# Mutations at the interface of a nanobody and a Solanum Ninja-family protein

Target sequence: MVTIRFFKFLKITNEKSRVLSGESAKEVGEKLRNFLHTMPCVFYDGPNGKKTKGYLLYSSVRREDLKIVCSCHASFLTPTEFVKHGGGGDVENPLKHIDIVLA

Starting nanobody sequence: EVQLVESGGGLVQPGGSLTLSCAASGSISSINLMAWYRQAPGKKRELVAGIFSNGRPFYMDSVKGRFTISRDNAKNSVYLQMNSLRAEDTAVYYCTALKDLGSPFNQRYYWGQGTLVTVSS

Co-folded model of the target and the binder:
Amino acid sequence: MVTIRFFKFLKITNEKSRVLSGESAKEVGEKLRNFLHTMPCVFYDGPNGKKTKGYLLYSSVRREDLKIVCSCHASFLTPTEFVKHGGGGDVENPLKHIDIVLA
Amino acid sequence: EVQLVESGGGLVQPGGSLTLSCAASGSISSINLMAWYRQAPGKKRELVAGIFSNGRPFYMDSVKGRFTISRDNAKNSVYLQMNSLRAEDTAVYYCTALKDLGSPFNQRYYWGQGTLVTVSS
């Protein structure tokens, strides 16, 4: 399983989206958007070894509209709620604590 | 490989009902999530509903209360009961499956061919 911090993944995709202009860059952008539309797996490693798994519901527009459906309850959670669901506290930047599984 | 075959689409009047079926076959172990997407002409493909292998469903707001997703693990099938259909529900509906394999690159996403639902007077 290959993972990266979700915050770093979004930063990379946002930077590539803004600076890419060629056909190769267009193909990369399309692949990344298709990946996000497949509900990629995300997880949080919480205290006491608790691992919490969910799936990203991609919104094409806004980071504040990001939702994660948890695999245990099928609940729609914000990133902050997902960290709390995994036993974490209120964190300032929850995406720095959440991993995304890369295909 | 996983193969998904949808059925049950058709023409129905507003307020009517249809049941879509999706049968999964092939290497179906480790399918953790099955879902329905739909795409209307000229629109983006959108998630409709999904169901985890533990039987827990979730629904997008546009269909909540009208659609019910269920699964039959013995038949490796997922069903979408669509009630109180509206013109806005007209779309090609696609069954999807997310397979979680044990290697570093193994979130594999499979699509059926789609089944057309038309809601019209």

The target was a Ninja-family protein from Solanum, possibly a single domain of it, and the binder was a nanobody (VHH). Residues were numbered sequentially along each chain, not by an antibody scheme. All structures and changes in binding were predicted by computation, and none was confirmed by measurement.

The site on the target comprised strand residues such as C41, K53, Y55, V69, A74 and F76, the loop from S71 to H73, and the helical H37 and T38 with the adjoining M39. In the starting model, the binder's CDR2 covered the loop and its flanking strands, CDR1 lay against target M39 and Y55, and CDR3 reached target T38, C41, K53 and Y55. Framework residues met target H37, M39 and F76. Each mutant was made from, and compared with, the best design up to that point, termed the baseline. All mutations were in the binder.

## 1. F52V

Predicted binding of the F52V mutant showed a large loss relative to the baseline. In CDR2, F52 had rested against target Y55, V69, S71 and A74, whereas the mutant could not be placed reliably on the target. Valine is hydrophobic but short, and probably could not span the surface covered by the ring.

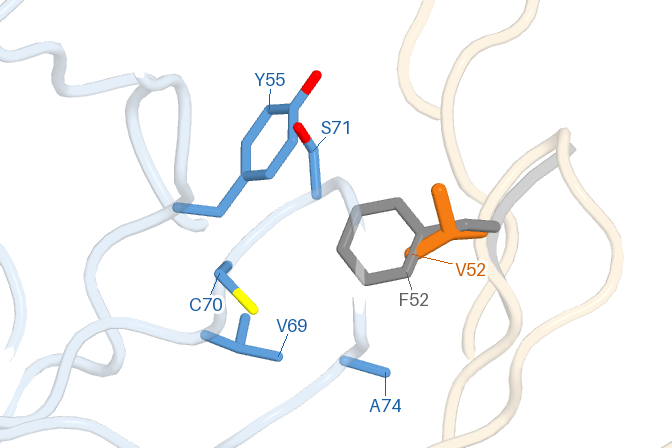
F52V laid onto the earlier pose, with the old side chain in gray, the new one in orange and target Y55, V69, S71 and A74 in blue. Each close-up shows one of several predicted models, with close polar atoms joined by dashes; the text follows the consensus of the predictions, so the two can differ.

## 2. Y109H

The modelled interaction between the target and the Y109H mutant suffered. The CDR3 tyrosine had leaned on T38 in the target helix, and with histidine no dependable complex emerged. A smaller, more polar ring may have been a poorer partner for the threonine methyl group.

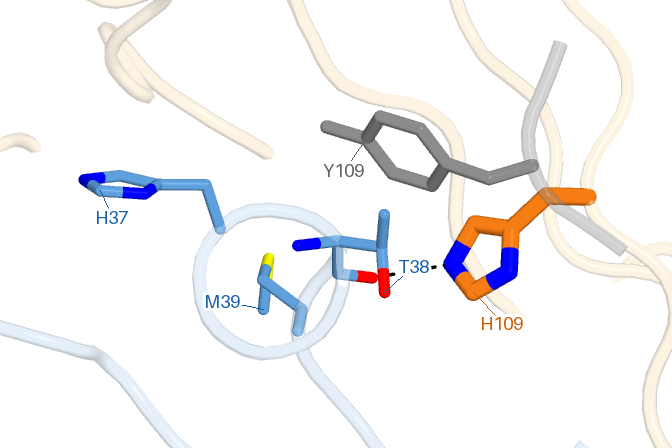
Y109H beside target H37, T38 and M39.

## 3. F58P

For F58P, the finding was that predicted binding deteriorated sharply. F58 of CDR2 had covered a hydrophobic patch formed by target M39, V69, A74 and F76, and the mutant's position on the target was uncertain. Proline both removed the aromatic ring and restricted the backbone, and either effect could have been responsible.

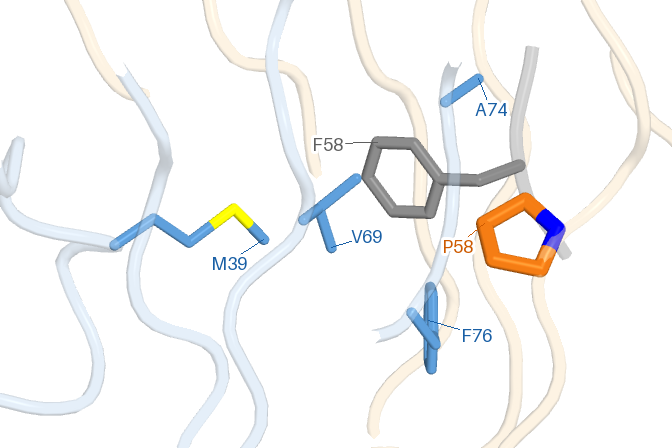
F58P with target M39, V69, A74 and F76.

## 4. N32D

With N32D in place, binding was expected to increase relative to the baseline. N32 in CDR1 had only grazed target K53 and Y55, whereas aspartate formed a salt bridge with the lysine and a hydrogen bond to the tyrosine. Adding a negative charge with almost no change in size appeared to turn proximity into a useful interaction. N32D was carried forward.

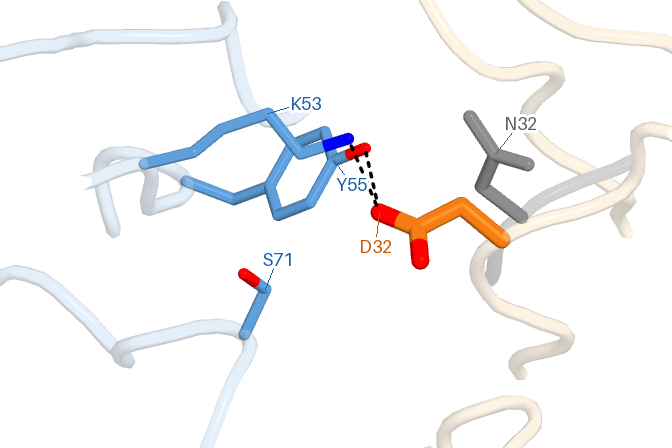
N32D near target K53, Y55 and S71.

## 5. F58Y

F58Y gave the binder a much weaker predicted hold on the target. In the baseline, binder F58 sat against target V69, A74 and F76, but the tyrosine mutant had no well-defined binding mode. Since only a hydroxyl was added, this nonpolar patch probably lacked either room or a hydrogen-bonding partner for it.

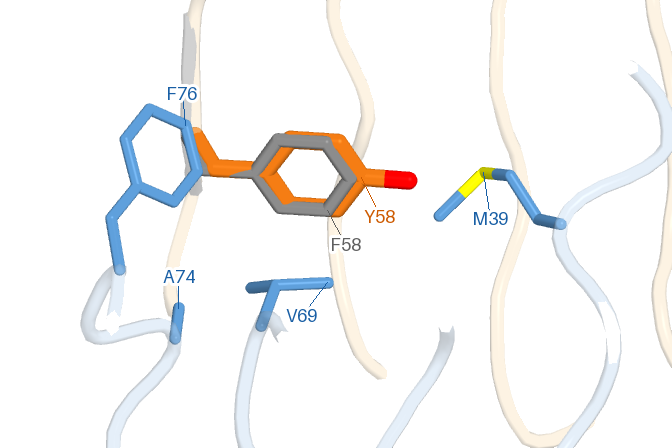
F58Y laid onto the earlier pose, with target M39, V69, A74 and F76.

## 6. R56F, P57Y and Y109Q

When R56F, P57Y and Y109Q were examined together, the result was a large loss in computed binding. Binder R56 had hydrogen-bonded to the backbone of target C72 and lain against H73, while binder P57 had brushed target A74 and binder Y109 had contacted target T38. No reliable arrangement was found for the mutant, and the loss could not be assigned to any one mutation.

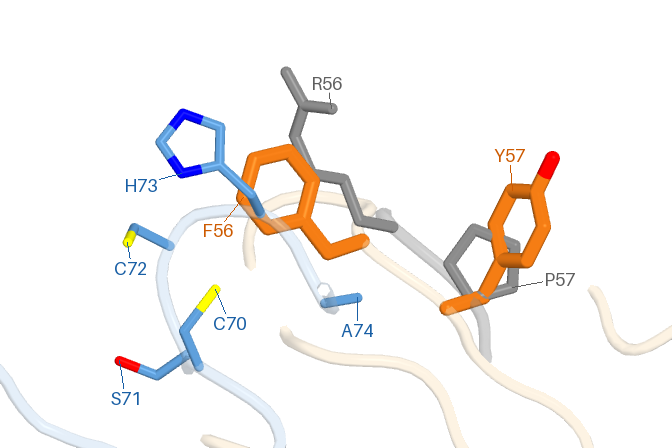
R56F and P57Y laid onto the earlier pose, beside target C70 to A74.

## 7. R56V

The predicted interaction with the target suffered severely in the R56V mutant. The arginine's bond to the target C72 backbone and its contact with H73 gave way to a complex too uncertain to interpret. Valine has neither the reach nor a side-chain hydrogen-bond donor, which suggested that this target loop favored a long, polar partner.

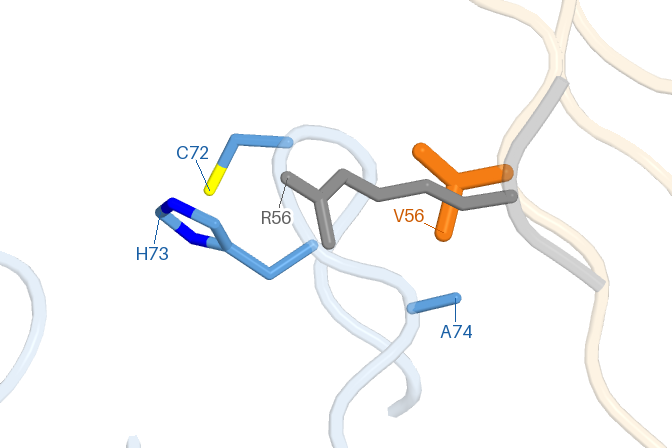
R56V beside target C72, H73 and A74.

## 8. L101V

The outcome for L101V was that predicted binding improved. The CDR3 leucine had contacted target C41 and the target's own V101, while the replacement valine stayed on target C41 and met target M1 instead. The shorter, branched side chain may have fitted better, although this exchange of contacts did not clearly explain the gain. L101V joined N32D in the baseline.

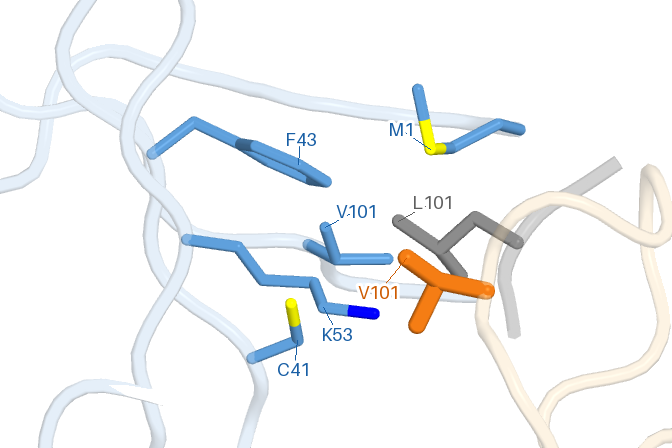
Binder L101V among target M1, C41, F43, K53 and V101.

## 9. F105Y

Once F105Y was introduced, binding was expected to stay about level with the baseline. F105 in CDR3 had made only glancing contact with target M1 and A103, and tyrosine made no persistent contact. With the ring so loosely engaged, an added hydroxyl apparently mattered little in this background. The baseline was unchanged.

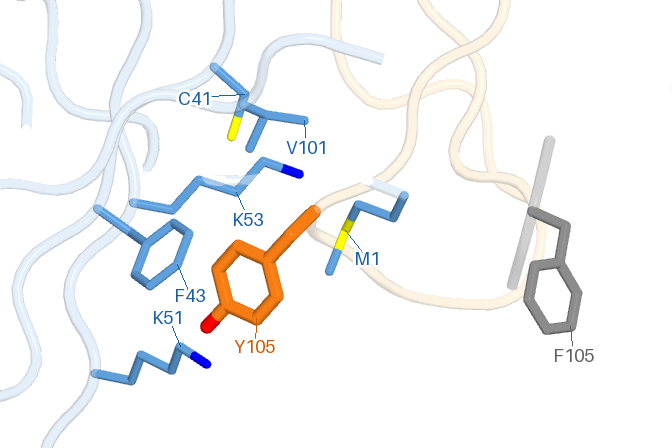
F105Y with the old binder laid onto the new pose, near target M1, F43, K51 and K53.

## 10. D32N

The reversion D32N left the binder with a far weaker predicted grip on the target. Aspartate's salt bridge to target K53, and its hydrogen bond and packing with target Y55, dwindled to marginal contacts. Binder L98 also parted from target M39. The result mirrored mutant 4 and supported a role for the negative charge.

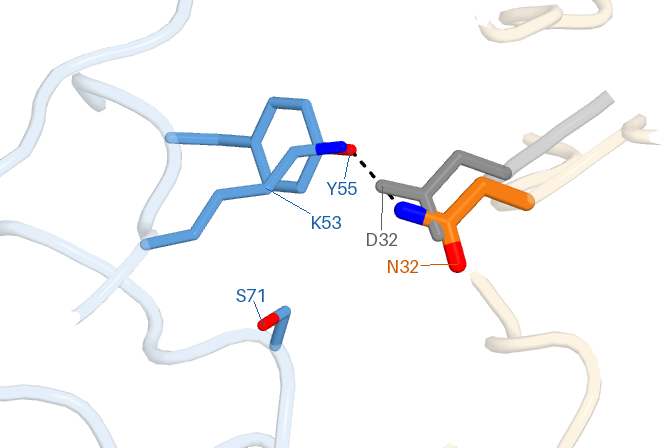
D32N near target K53, Y55 and S71.

## 11. D32N, D100G and V101G

Combining D32N, D100G and V101G produced a large loss in predicted binding. Binder positions 32 and 100 both lost their salt bridges to target K53, and N32 merely skimmed target Y55. Neither glycine kept a steady contact, so the valine's packing on target M1 and C41 vanished too. Binder Y37 and L98 left target M39, although binder M60 gained target L57. Since D32N alone had been very damaging, the cost of the glycines could not be separated.

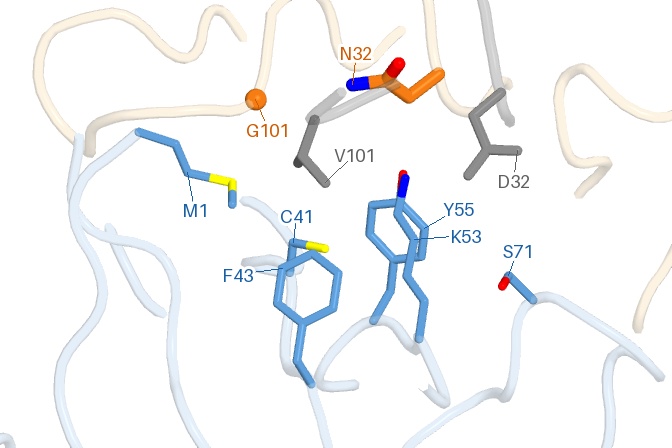
D32N and V101G with target M1, C41, K53 and Y55.

## 12. F58I

The computed interaction between the target and the F58I mutant suffered greatly. Isoleucine still touched target V69, A74 and F76, as phenylalanine had, so the local contacts did not explain the result. Elsewhere, binder L33 lost target Y55 and binder M60 gained target L57. Together with the proline and tyrosine mutants, this suggested that the patch required a flat, wholly nonpolar ring.

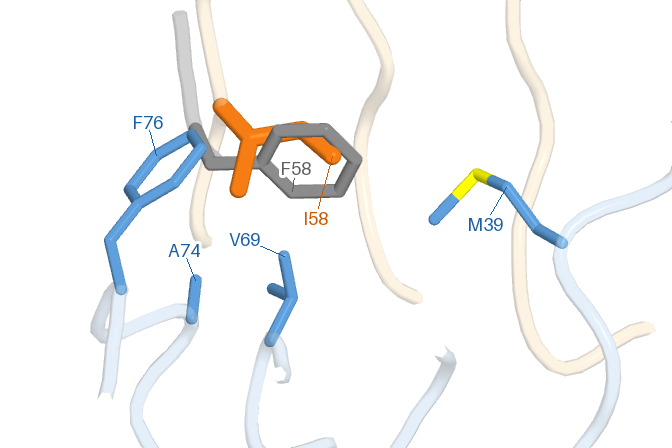
F58I against target M39, V69, A74 and F76.

## 13. P57F

For P57F, the prediction was that binding held roughly steady. Both proline and phenylalanine made only faint contact with target A74. Despite lying between two sensitive CDR2 residues, this side chain seemed to contribute little to the interface. The mutation was not retained.

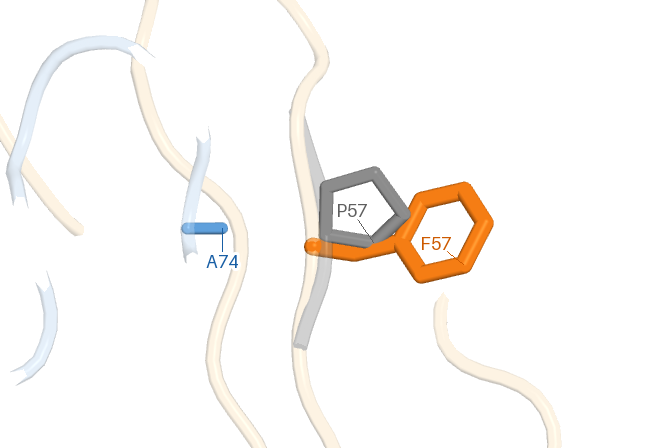
P57F beside target A74.

## 14. F105W

With F105W, binding was expected to remain close to that of the baseline. Phenylalanine's slight contacts with target M1 and A103 were replaced by no lasting contact, and binder L98 lost its packing on target M39. The larger ring evidently found no additional surface to cover, and it was not adopted.

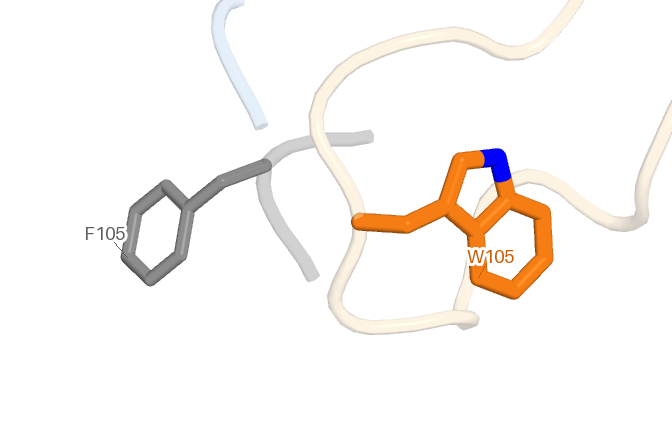
F105W with the old binder laid onto the new pose and no target residue close enough to be drawn.

## 15. F52S

F52S made the binder much less adherent to the target in the prediction. The phenylalanine had spanned target Y55, V69, C70, S71 and A74, and the serine mutant could not be positioned with confidence. As a small polar residue and a small hydrophobic one had both fared badly, the breadth of the ring was probably what mattered.

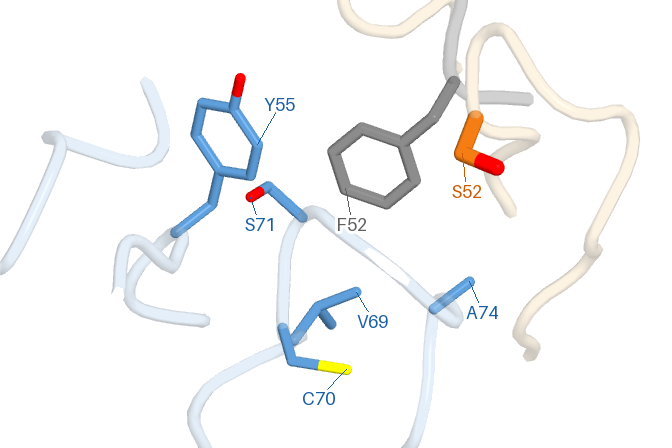
F52S with target Y55, V69, C70, S71 and A74.

## 16. D100N, F105Y and Y109F

The mutant carrying D100N, F105Y and Y109F showed a gain over the baseline in predicted binding. Binder position 100 gave up its salt bridge to target K53, keeping only light contact with K53 and Y55. Binder Y105, unlike the loosely engaged phenylalanine, settled against target M1, F43, K51 and K53. Binder F109 preserved the contact with target T38 without a hydroxyl.

F105Y alone had been neutral, so its new packing seemed to depend on the accompanying mutations. Releasing the salt bridge may have let CDR3 rearrange around the target lysine, but no single mutation could be credited. All three were carried forward.

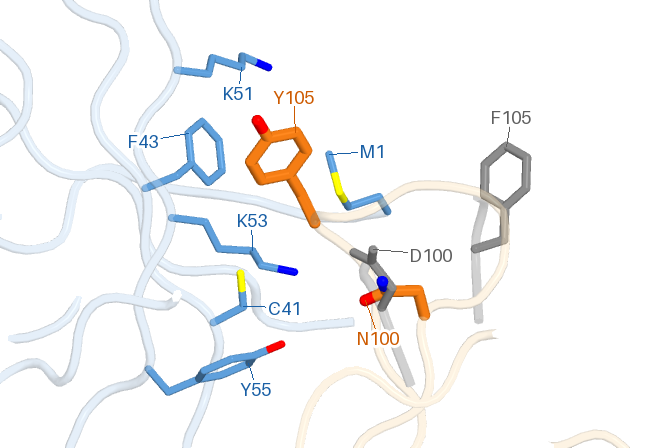
F105Y and D100N with the old binder laid onto the new pose, near target M1, F43, K51, K53 and Y55.

## 17. D32N

In the new background, the modelled interaction suffered heavily from D32N. Asparagine kept the hydrogen bond to target Y55 but lost the packing against it and the salt bridge to target K53. Binder N54, M60 and Q107 lost contacts with target S71, F76 and C41, respectively, while binder K44 came against target R33. The hydrogen bond alone was apparently insufficient, again implicating the charge.

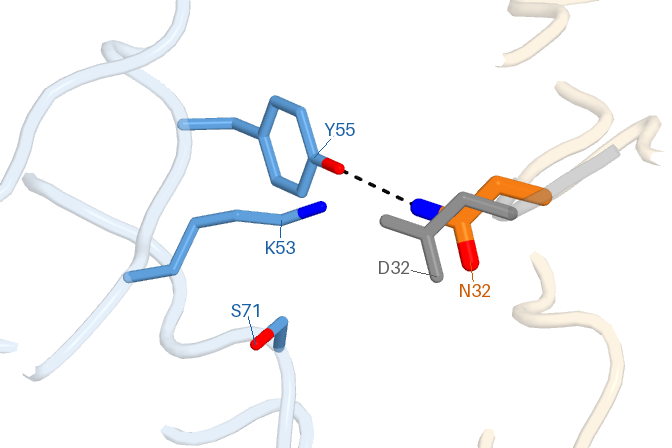
D32N with target K53, Y55 and S71.

## 18. P57E, N100G and Q107F

The conclusion for P57E, N100G and Q107F was that predicted binding deteriorated markedly. Binder Q107 had packed against target C41 and Y55 and hydrogen-bonded to the latter, whereas phenylalanine kept only C41. Binder G100 lost the light contacts of asparagine, and position 57 still only grazed target A74.

Elsewhere, the binder P104 backbone lost its hydrogen bond to target K53, binder D32 stopped packing on target Y55, and binder F58 traded target A74 for M39. Disruption around target K53 and Y55 was a plausible cause, though the share of each mutation was unresolved.

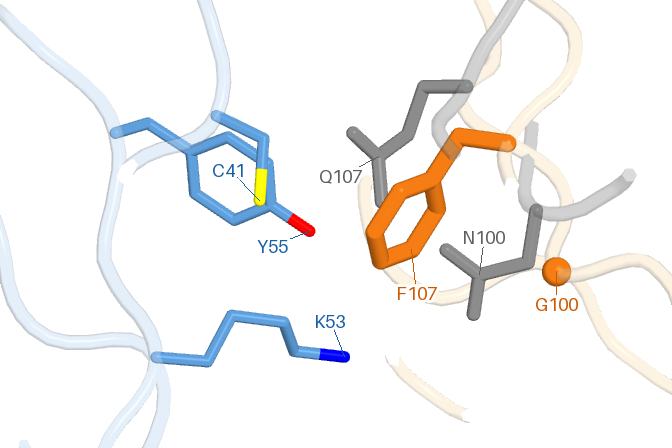
Q107F and N100G beside target C41, K53 and Y55.

## 19. N54W, S103L and N106V

Together, N54W, S103L and N106V greatly weakened the binder's predicted hold on the target. Binder N54 had hydrogen-bonded to the backbone of target S71 and C72, whereas tryptophan kept the S71 bond and lay against C72 and H73. Binder R56 moved its hydrogen bond from the target C72 backbone to that of H73 and its packing from H73 to A74, which binder F58 no longer reached.

In CDR3, neither new residue maintained contact with target M1, which binder S103 had brushed and N106 had rested on. Crowding at the target loop or the loss of M1 could each have contributed, and the baseline was kept.

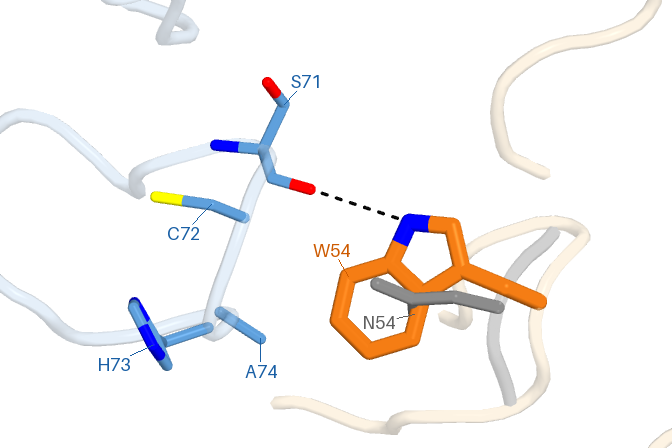
N54W against target S71, C72, H73 and A74.

## The final design and the preferences of the target

The best design was mutant 16, which carried N32D, D100N, L101V, F105Y and Y109F relative to the start. It was predicted to bind far better than the starting nanobody, and its interface was modelled with confidence.

Final nanobody sequence: EVQLVESGGGLVQPGGSLTLSCAASGSISSIDLMAWYRQAPGKKRELVAGIFSNGRPFYMDSVKGRFTISRDNAKNSVYLQMNSLRAEDTAVYYCTALKNVGSPYNQRFYWGQGTLVTVSS

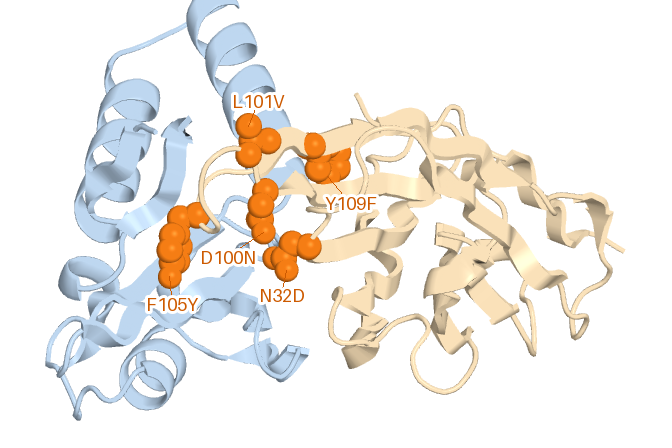
The whole final complex, with the target in pale blue, the binder in pale orange and the side chains that differ from the start as orange spheres.

The predictions favored a CDR2 with phenylalanine at position 52, spanning target Y55, V69 and their neighbors, and at position 58, covering target V69, A74 and F76. Beside these, they favored side chains able to hydrogen-bond to the target loop backbone, namely binder R56 and, less certainly, N54. In CDR1, aspartate at position 32, paired with target K53 and Y55, was preferred to asparagine in every background examined.

In CDR3, the predictions favored a compact valine at 101 against target C41 and a six-membered aromatic ring at 109 against target T38. Binder N100, Y105 and F109 were supported only as a set, and the evidence for polar N106 and Q107 likewise came from combined mutations. Larger rings at binder positions 57 or 105 offered nothing on their own. The changes to avoid, according to the predictions, were small residues at 52, departures from phenylalanine at 58, a short nonpolar residue at 56, histidine at 109 and removal of the negative charge at 32.